Nanobody substitutions at a mixed polar and hydrophobic site on a RidA family protein

The site on this Bacteroidota RidA family protein posed two chemical demands: covering aromatic and aliphatic side chains on a helical surface, and satisfying the polar groups of a neighbouring loop. All structures and binding effects described here were computed, and none was measured.

Target sequence: MQKQSFDPWVWGKSTNSAQAVEVTDVKGTLYCSGQVAIDENGVPSNEDMRSQLIQTIKNLEKLISESGYESKNIVRLNVYTTSVNDFFSTCMDVYVPFLKTNGIEQATTLLEVKGLFATLTVELEATVVK

Starting nanobody sequence: QVQLVESGGGLVQPGGSLRLSCAASGFTLEYHLMGWFRQDPGKEREFVAALGFDDDDTAYADSVKGRFTISRDNAKNTLYLQMNNPKPEDTAVYYCARANSFFLVIRPEDYQYWGQGTQVTVSS

A model of the two together, with the target as the first chain:
């Protein structure tokens, strides 16, 4: 499997993402359902958005690992949040280290949505390759 | 509580140098998009410089390129503006600001948090 990132604009350096990611010679593709801050019994968190993001990342990493994939090979990561302003205000010291620690170079769409499951405020949707 | 406190302003001679500091509290400066702006009385705030997540991810207004440098010290949670070879037209109140943004932005309306400002006067 070979990956190549494309960033044709200078402003793209700041996005913590690539404008495009090409993959070739793929042996497998994992399409993850959106992950949120729910526990092993399906109970949604009542914590703040930053705490929800920490739990969401743990759930996503568990799903990827148990499926026989690696987080470093996330090629697309979509972010859904009930408040873009709150996400940038409170979550970046979790979100950016998650990307950098795993060496993730991904395409991203970040959207503000009216609501998520229950009272949840953040959701991550990954596509992973090998 | 997000706070930004500028310091280091004052009188400087043309051709000299001055370093402005912006102490941040209530957040980790390293993980946010930061900028410097300046304003003359009765005018709109003018973009000076911006810094992203990597130290070389910078943008500068054309009027300051090659003379001013934006940087940060993550251990001190402090943003800097090094002003070399200042000119009389650089006289202004200088503001430190933080954007909640997906990418580097240069418009004042894209910055949500602002310091109190520090006066820089370049003698003519």

Residues were numbered sequentially along each chain, without an antibody numbering scheme. Substitutions fell in the nanobody's binding loops: CDR1 (here positions 28–33), CDR2 (53–57) and CDR3 (98–113). Each variant was built from and compared with the template, the best design up to that point.

Variant 1. Asp54 to Gly removed a salt bridge with target Lys100, while Ile106 to Pro and Gln112 to Asp changed residues without steady contacts. The predicted effect was neutral. Only Asp112 reached the target, grazing Ser89, so the salt bridge appeared dispensable.

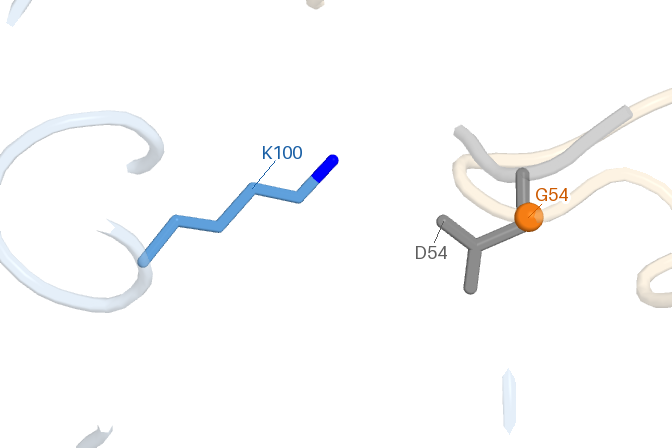
Asp54 to Gly near target Lys100, with the old side chain gray, the new one orange and target residues blue. These views use one predicted model apiece and draw its polar contacts as dashes; a bond that most other predictions lack is treated as absent in the text.

Variant 2. Tyr113 to Phe altered a residue that brushed target Ser89. The ranking was essentially unchanged. Phe113 made the same slight contact, suggesting that the hydroxyl contributed little.

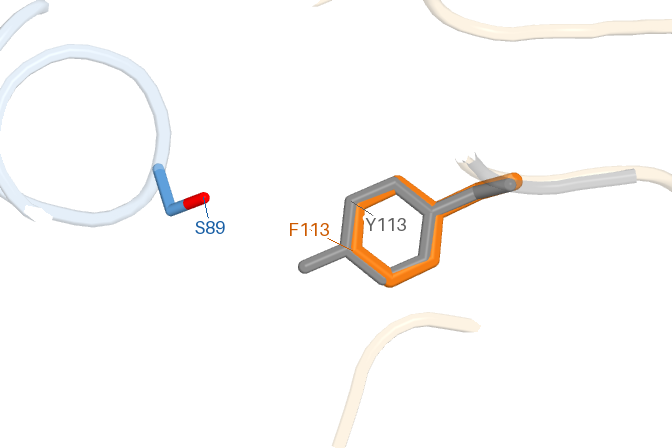
Tyr113 to Phe, with target Ser89.

Variant 3. Asn100 to Asp replaced an amide that hydrogen-bonded to target Asn85 and Ser89 and packed against Phe88. This variant ranked higher and became the template. Asp100 lay against Phe88 and Ser89 without those hydrogen bonds, and nanobody Phe53 gained a backbone hydrogen bond to target Lys100. The contacts did not clearly explain the gain.

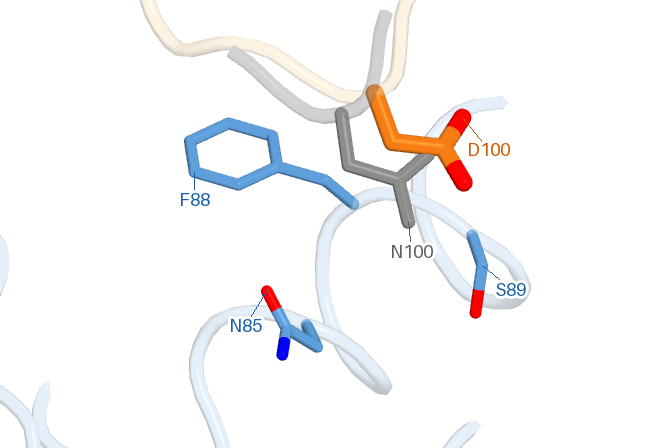
Asn100 to Asp, with target Asn85, Phe88 and Ser89.

Variant 4. His32 to Tyr, Phe102 to Leu and Leu104 to Ile were combined. His32 had grazed target Phe88, Ser89 and Met92, Phe102 had rested on Thr15 and Phe88, and Leu104's backbone had hydrogen-bonded to Ser14. Predicted binding stayed level. In a shifted pose, Tyr32 hydrogen-bonded to the target Phe88 backbone, Leu102 lay against Phe88, Tyr95 and Leu110, and Ile104 paired backbones with Gly12. Gains and losses may have cancelled.

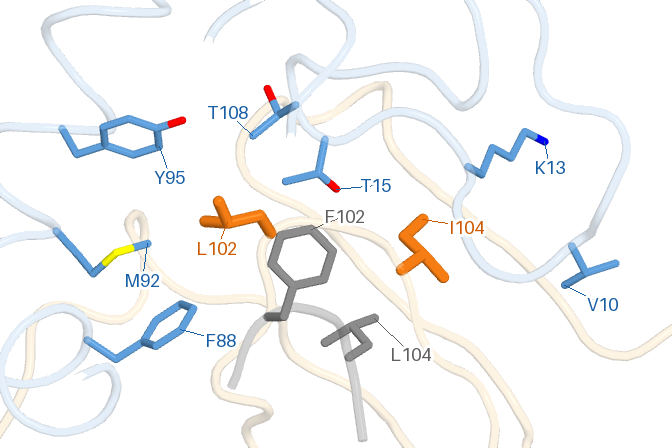
Phe102 to Leu and Leu104 to Ile, with target residues including Lys13, Thr15, Phe88 and Tyr95.

Variant 5. Thr28 to Tyr, Phe53 to Gln and Phe103 to Leu came together. Thr28 had no steady partner, Phe53 had covered target Ser14, Asn16, Met92 and Val96, and Phe103 had rested on Trp11. The variant ranked alongside the template. All the new side chains touched the target only lightly, suggesting that neither original ring was essential.

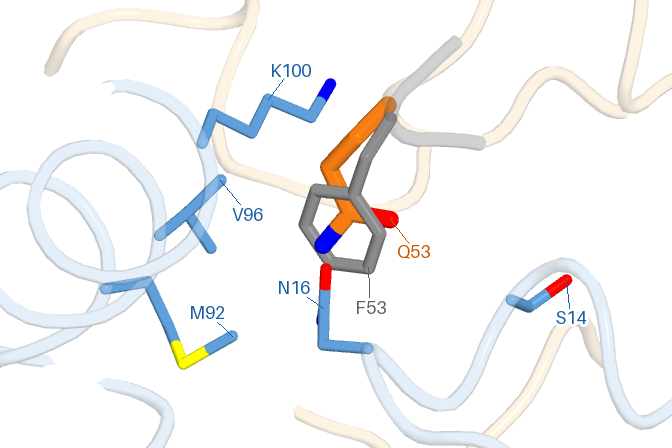
Phe53 to Gln, with target Ser14, Asn16, Met92, Val96 and Lys100.

Variant 6. Phe53 to Tyr added a hydroxyl to the ring covering target Ser14, Asn16, Met92 and Val96. No clear effect was predicted. Tyr53 kept the same contacts, apparently accommodating the hydroxyl, and nanobody Asp56 formed a salt bridge with target Lys13.

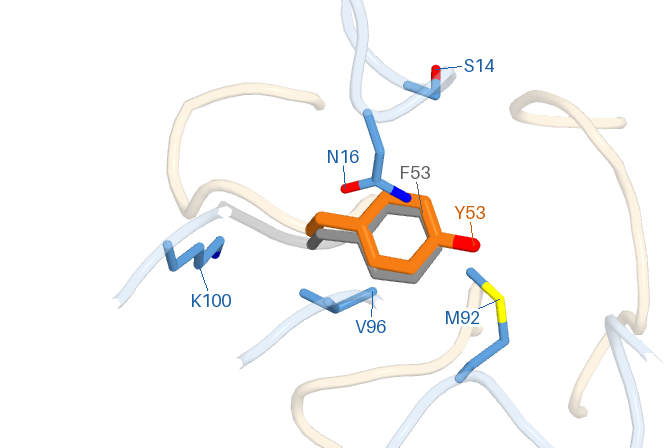
Phe53 to Tyr, with target Ser14, Asn16, Met92, Val96 and Lys100.

Variant 7. Ser101 to Arg enlarged a residue that skimmed target Phe88. The result was a comparable predicted binder. Arg101 likewise made little contact, and its charge probably found no partner.

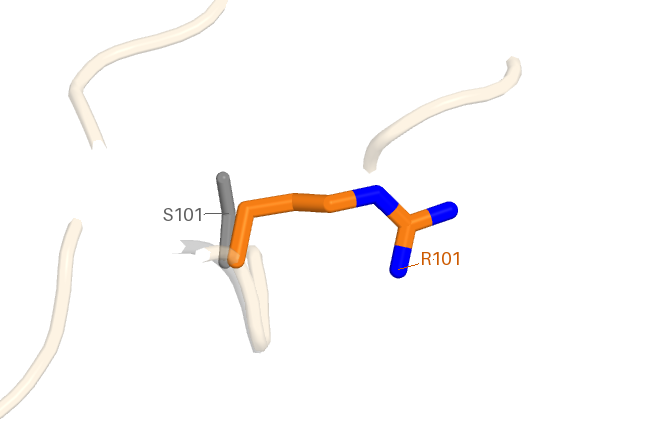
Ser101 to Arg, with no target residue near enough to be drawn.

Variant 8. Arg98 to Tyr and Ser101 to Val changed residues lightly touching target Ser89 and Phe88, respectively, and Leu104 to Gln changed one whose backbone bonded to Ser14. The variant was expected to be a far weaker binder. It could not be placed reliably on the target, so no cause could be assigned.

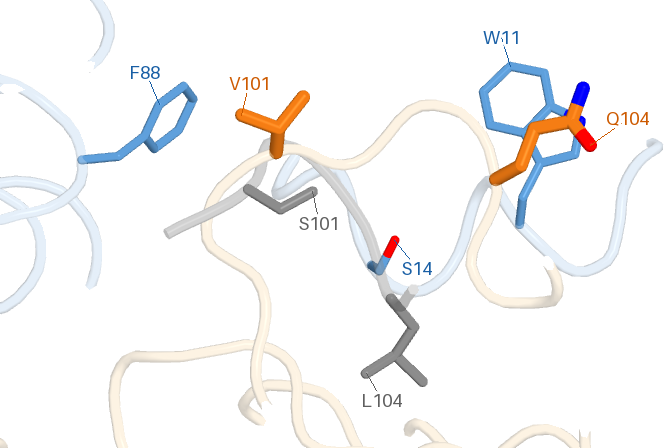
Ser101 to Val and Leu104 to Gln, with target Trp11, Ser14 and Phe88.

Variant 9. Tyr31 to Phe, Leu33 to Phe and Asp100 to Lys were introduced. Tyr31 had covered target Met92, Asp93, Val96 and Pro97, Leu33 had grazed Ser14, and Asp100 had adjoined Phe88 and Ser89. The predicted effect was strongly negative. No dependable binding arrangement emerged; the charge reversal was a plausible but unisolated cause.

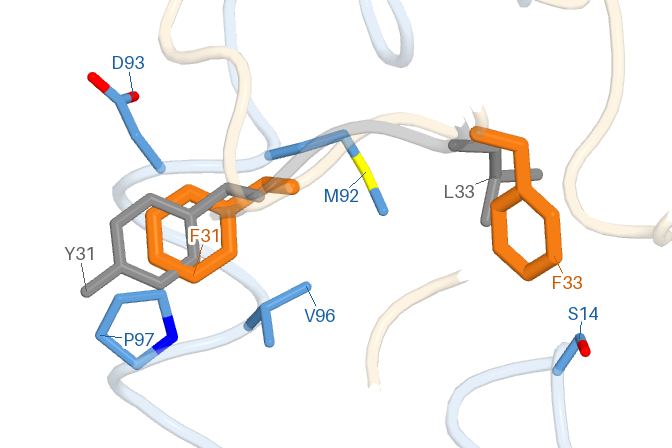
Tyr31 to Phe and Leu33 to Phe, with target Ser14, Met92, Asp93, Val96 and Pro97.

Variant 10. His32 to Tyr, this time alone, enlarged a residue grazing target Phe88, Ser89 and Met92. It ranked lower. Tyr32 hydrogen-bonded to the Ser89 backbone and pressed on Met92, but nanobody Phe53 lost its bond to target Lys100. The larger ring may have fitted poorly unless the pose shifted, as in variant 4.

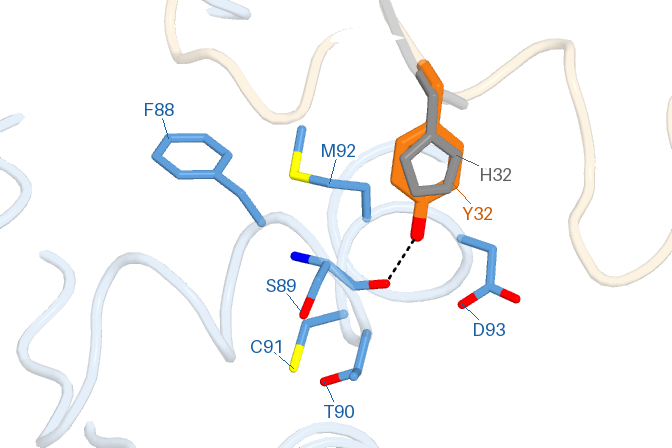
His32 to Tyr, with target residues including Phe88, Ser89 and Met92.

Variant 11. Asp57 to Ile replaced a carboxylate lying against target Lys13 and Ser14. The variant was predicted to bind worse. Ile57 contacted Lys13 and Thr15, and a hydrocarbon probably suited this polar, positively charged segment less well.

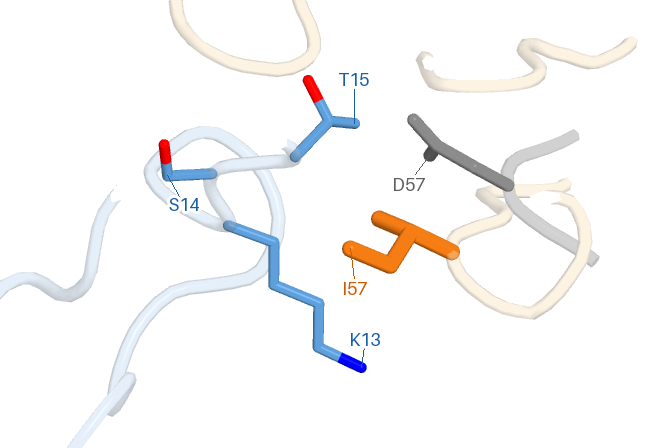
Asp57 to Ile, with target Lys13, Ser14 and Thr15.

Variant 12. Asp57 to Phe put a ring at the same position beside target Lys13 and Ser14. This was a much poorer predicted binder. Phe57 additionally reached Val10 and Trp11, but nanobody Phe53 lost contact with target Ser14 and Met92. Bulk may have compounded the loss of charge.

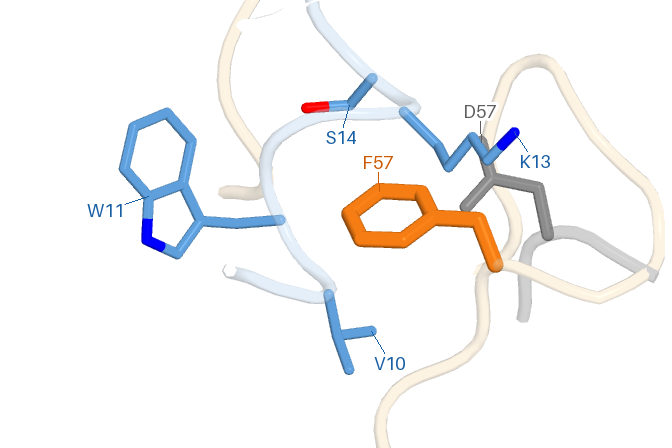
Asp57 to Phe, with target Val10, Trp11, Lys13 and Ser14.

Variant 13. His32 to Ala, Asp56 to Ser and Ser101 to Gln altered light contacts: His32 with target Phe88, Ser89 and Met92, Asp56 with Lys13, and Ser101 with Phe88. Weaker binding was expected. Ala32 and Ser56 had no steady partners, while Gln101 still skimmed Phe88. Either lost contact might have mattered.

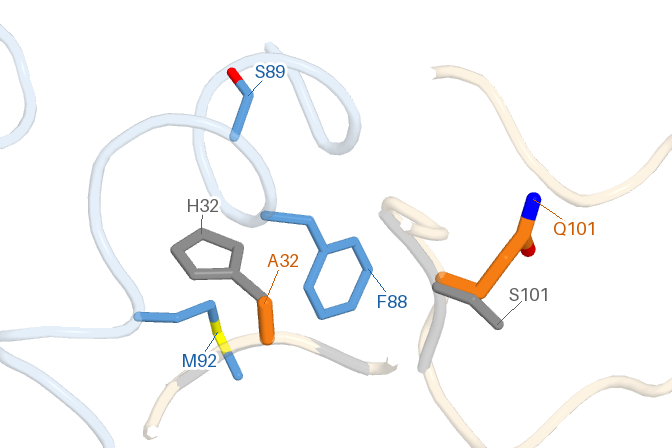
His32 to Ala and Ser101 to Gln, with target Phe88, Ser89 and Met92.

Variant 14. Asp56 to Glu, Asp57 to Tyr and Leu104 to Tyr changed residues bordering target Lys13 and Ser14. The combination ranked lower. Glu56 lost contact, Tyr57 stayed against Lys13 and Ser14, and Tyr104 met Trp11 without the former backbone bond to Ser14. The result fitted a preference for Asp57 without isolating it.

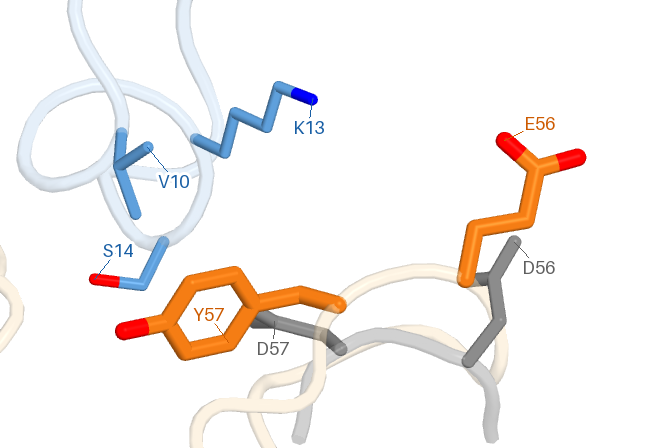
Asp57 to Tyr and Asp56 to Glu, with target Val10, Lys13 and Ser14.

Variant 15. Phe53 to Tyr, at the ring over target Met92 and Val96, accompanied Asp54 to Phe and Phe103 to Met, at residues contacting Lys100 and Trp11, respectively. The predicted effect was negligible. Tyr53 and Met103 kept those partners, and Phe54 lay against target Lys100, again suggesting that the salt bridge was unnecessary.

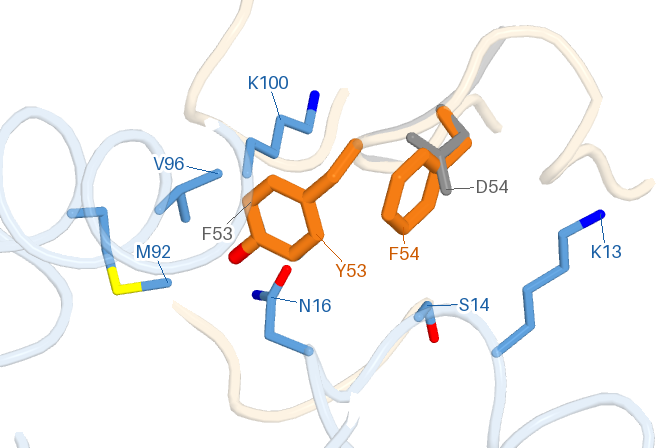
Phe53 to Tyr and Asp54 to Phe, with target residues including Met92, Val96 and Lys100.

Variant 16. Asp100 to Asn, Phe102 to Trp and Phe103 to Tyr were combined. Asp100 had touched target Phe88 and Ser89, Phe102 had touched Thr15 and Phe88, and Phe103 had touched Trp11. The variant was predicted to bind worse. Asn100 regained its hydrogen bonds, Trp102 extended to target Thr108 and Leu110, and Tyr103 stayed on Trp11. Given variant 3, the reversion probably contributed.

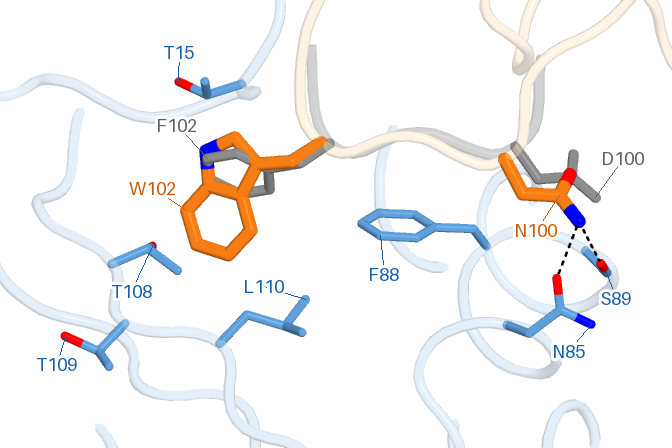
Phe102 to Trp and Asp100 to Asn, with target residues including Asn85, Phe88, Ser89 and Leu110.

Variant 17. Phe53 to Ala, Phe103 to Arg and Leu104 to Ile were made together. Phe53 had covered target Ser14, Asn16, Met92 and Val96, Phe103 had rested on Trp11, and Leu104's backbone had bonded to Ser14. This better predicted binder became the template. The pose shifted: Ala53 only grazed target Thr15 and Asn16, Arg103 hydrogen-bonded to Gln19, and Ile104 paired backbones with Lys13. Nanobody Phe102 gained a backbone bond with target Thr15 and packing against Phe87 and Met92. This reseating of CDR3 plausibly helped, but no single substitution could be credited.

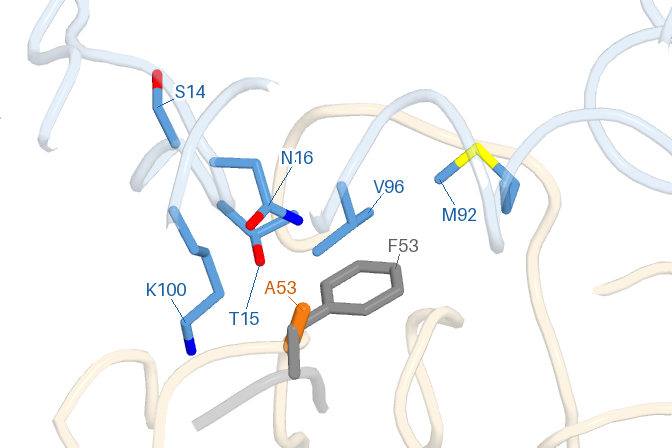
Phe53 to Ala, with target Ser14, Thr15, Asn16, Met92, Val96 and Lys100.

Variant 17 was the best design overall, carrying Phe53 to Ala, Asn100 to Asp, Phe103 to Arg and Leu104 to Ile. It ranked far higher than the starting design, although its interface was predicted with only moderate confidence.

Final sequence: QVQLVESGGGLVQPGGSLRLSCAASGFTLEYHLMGWFRQDPGKEREFVAALGADDDDTAYADSVKGRFTISRDNAKNTLYLQMNNPKPEDTAVYYCARADSFRIVIRPEDYQYWGQGTQVTVSS

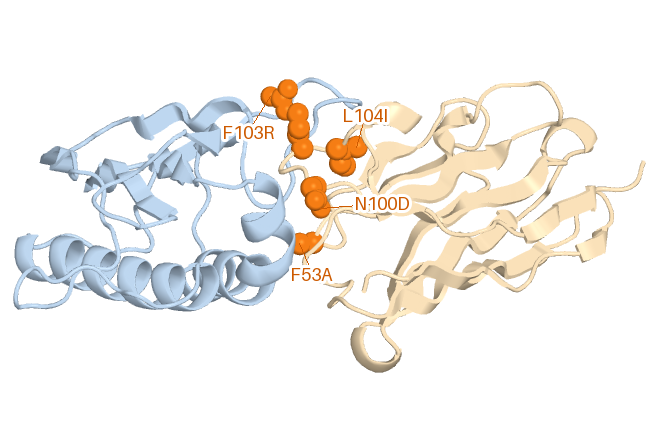
The final complex, with the target pale blue, the nanobody pale orange and side chains differing from the start as orange spheres.

The predictions favored hydrophobic cover for the target's helical surface. Nanobody Tyr31 lay across target Met92, Asp93, Val96 and Pro97, while Phe102 packed against Phe87, Phe88, Met92, Tyr95, Thr108 and Leu110. Nanobody His32 was best retained beside target Met92, and Asp was preferred to Asn at nanobody position 100, beside target Phe88.

Along the target's loop and adjacent strand, the favored design used backbone hydrogen bonds from nanobody Phe102 and Ile104 to target Thr15 and Lys13. It also placed a long polar donor, Arg103, at target Gln19, and aliphatic Ile106 on target Trp11. Neither a ring at nanobody position 53 nor an acid at 54 appeared necessary. In the earlier pose, the predictions disfavored hydrophobic or aromatic replacements for Asp57 and a lone His32 to Tyr substitution, even where these added contacts.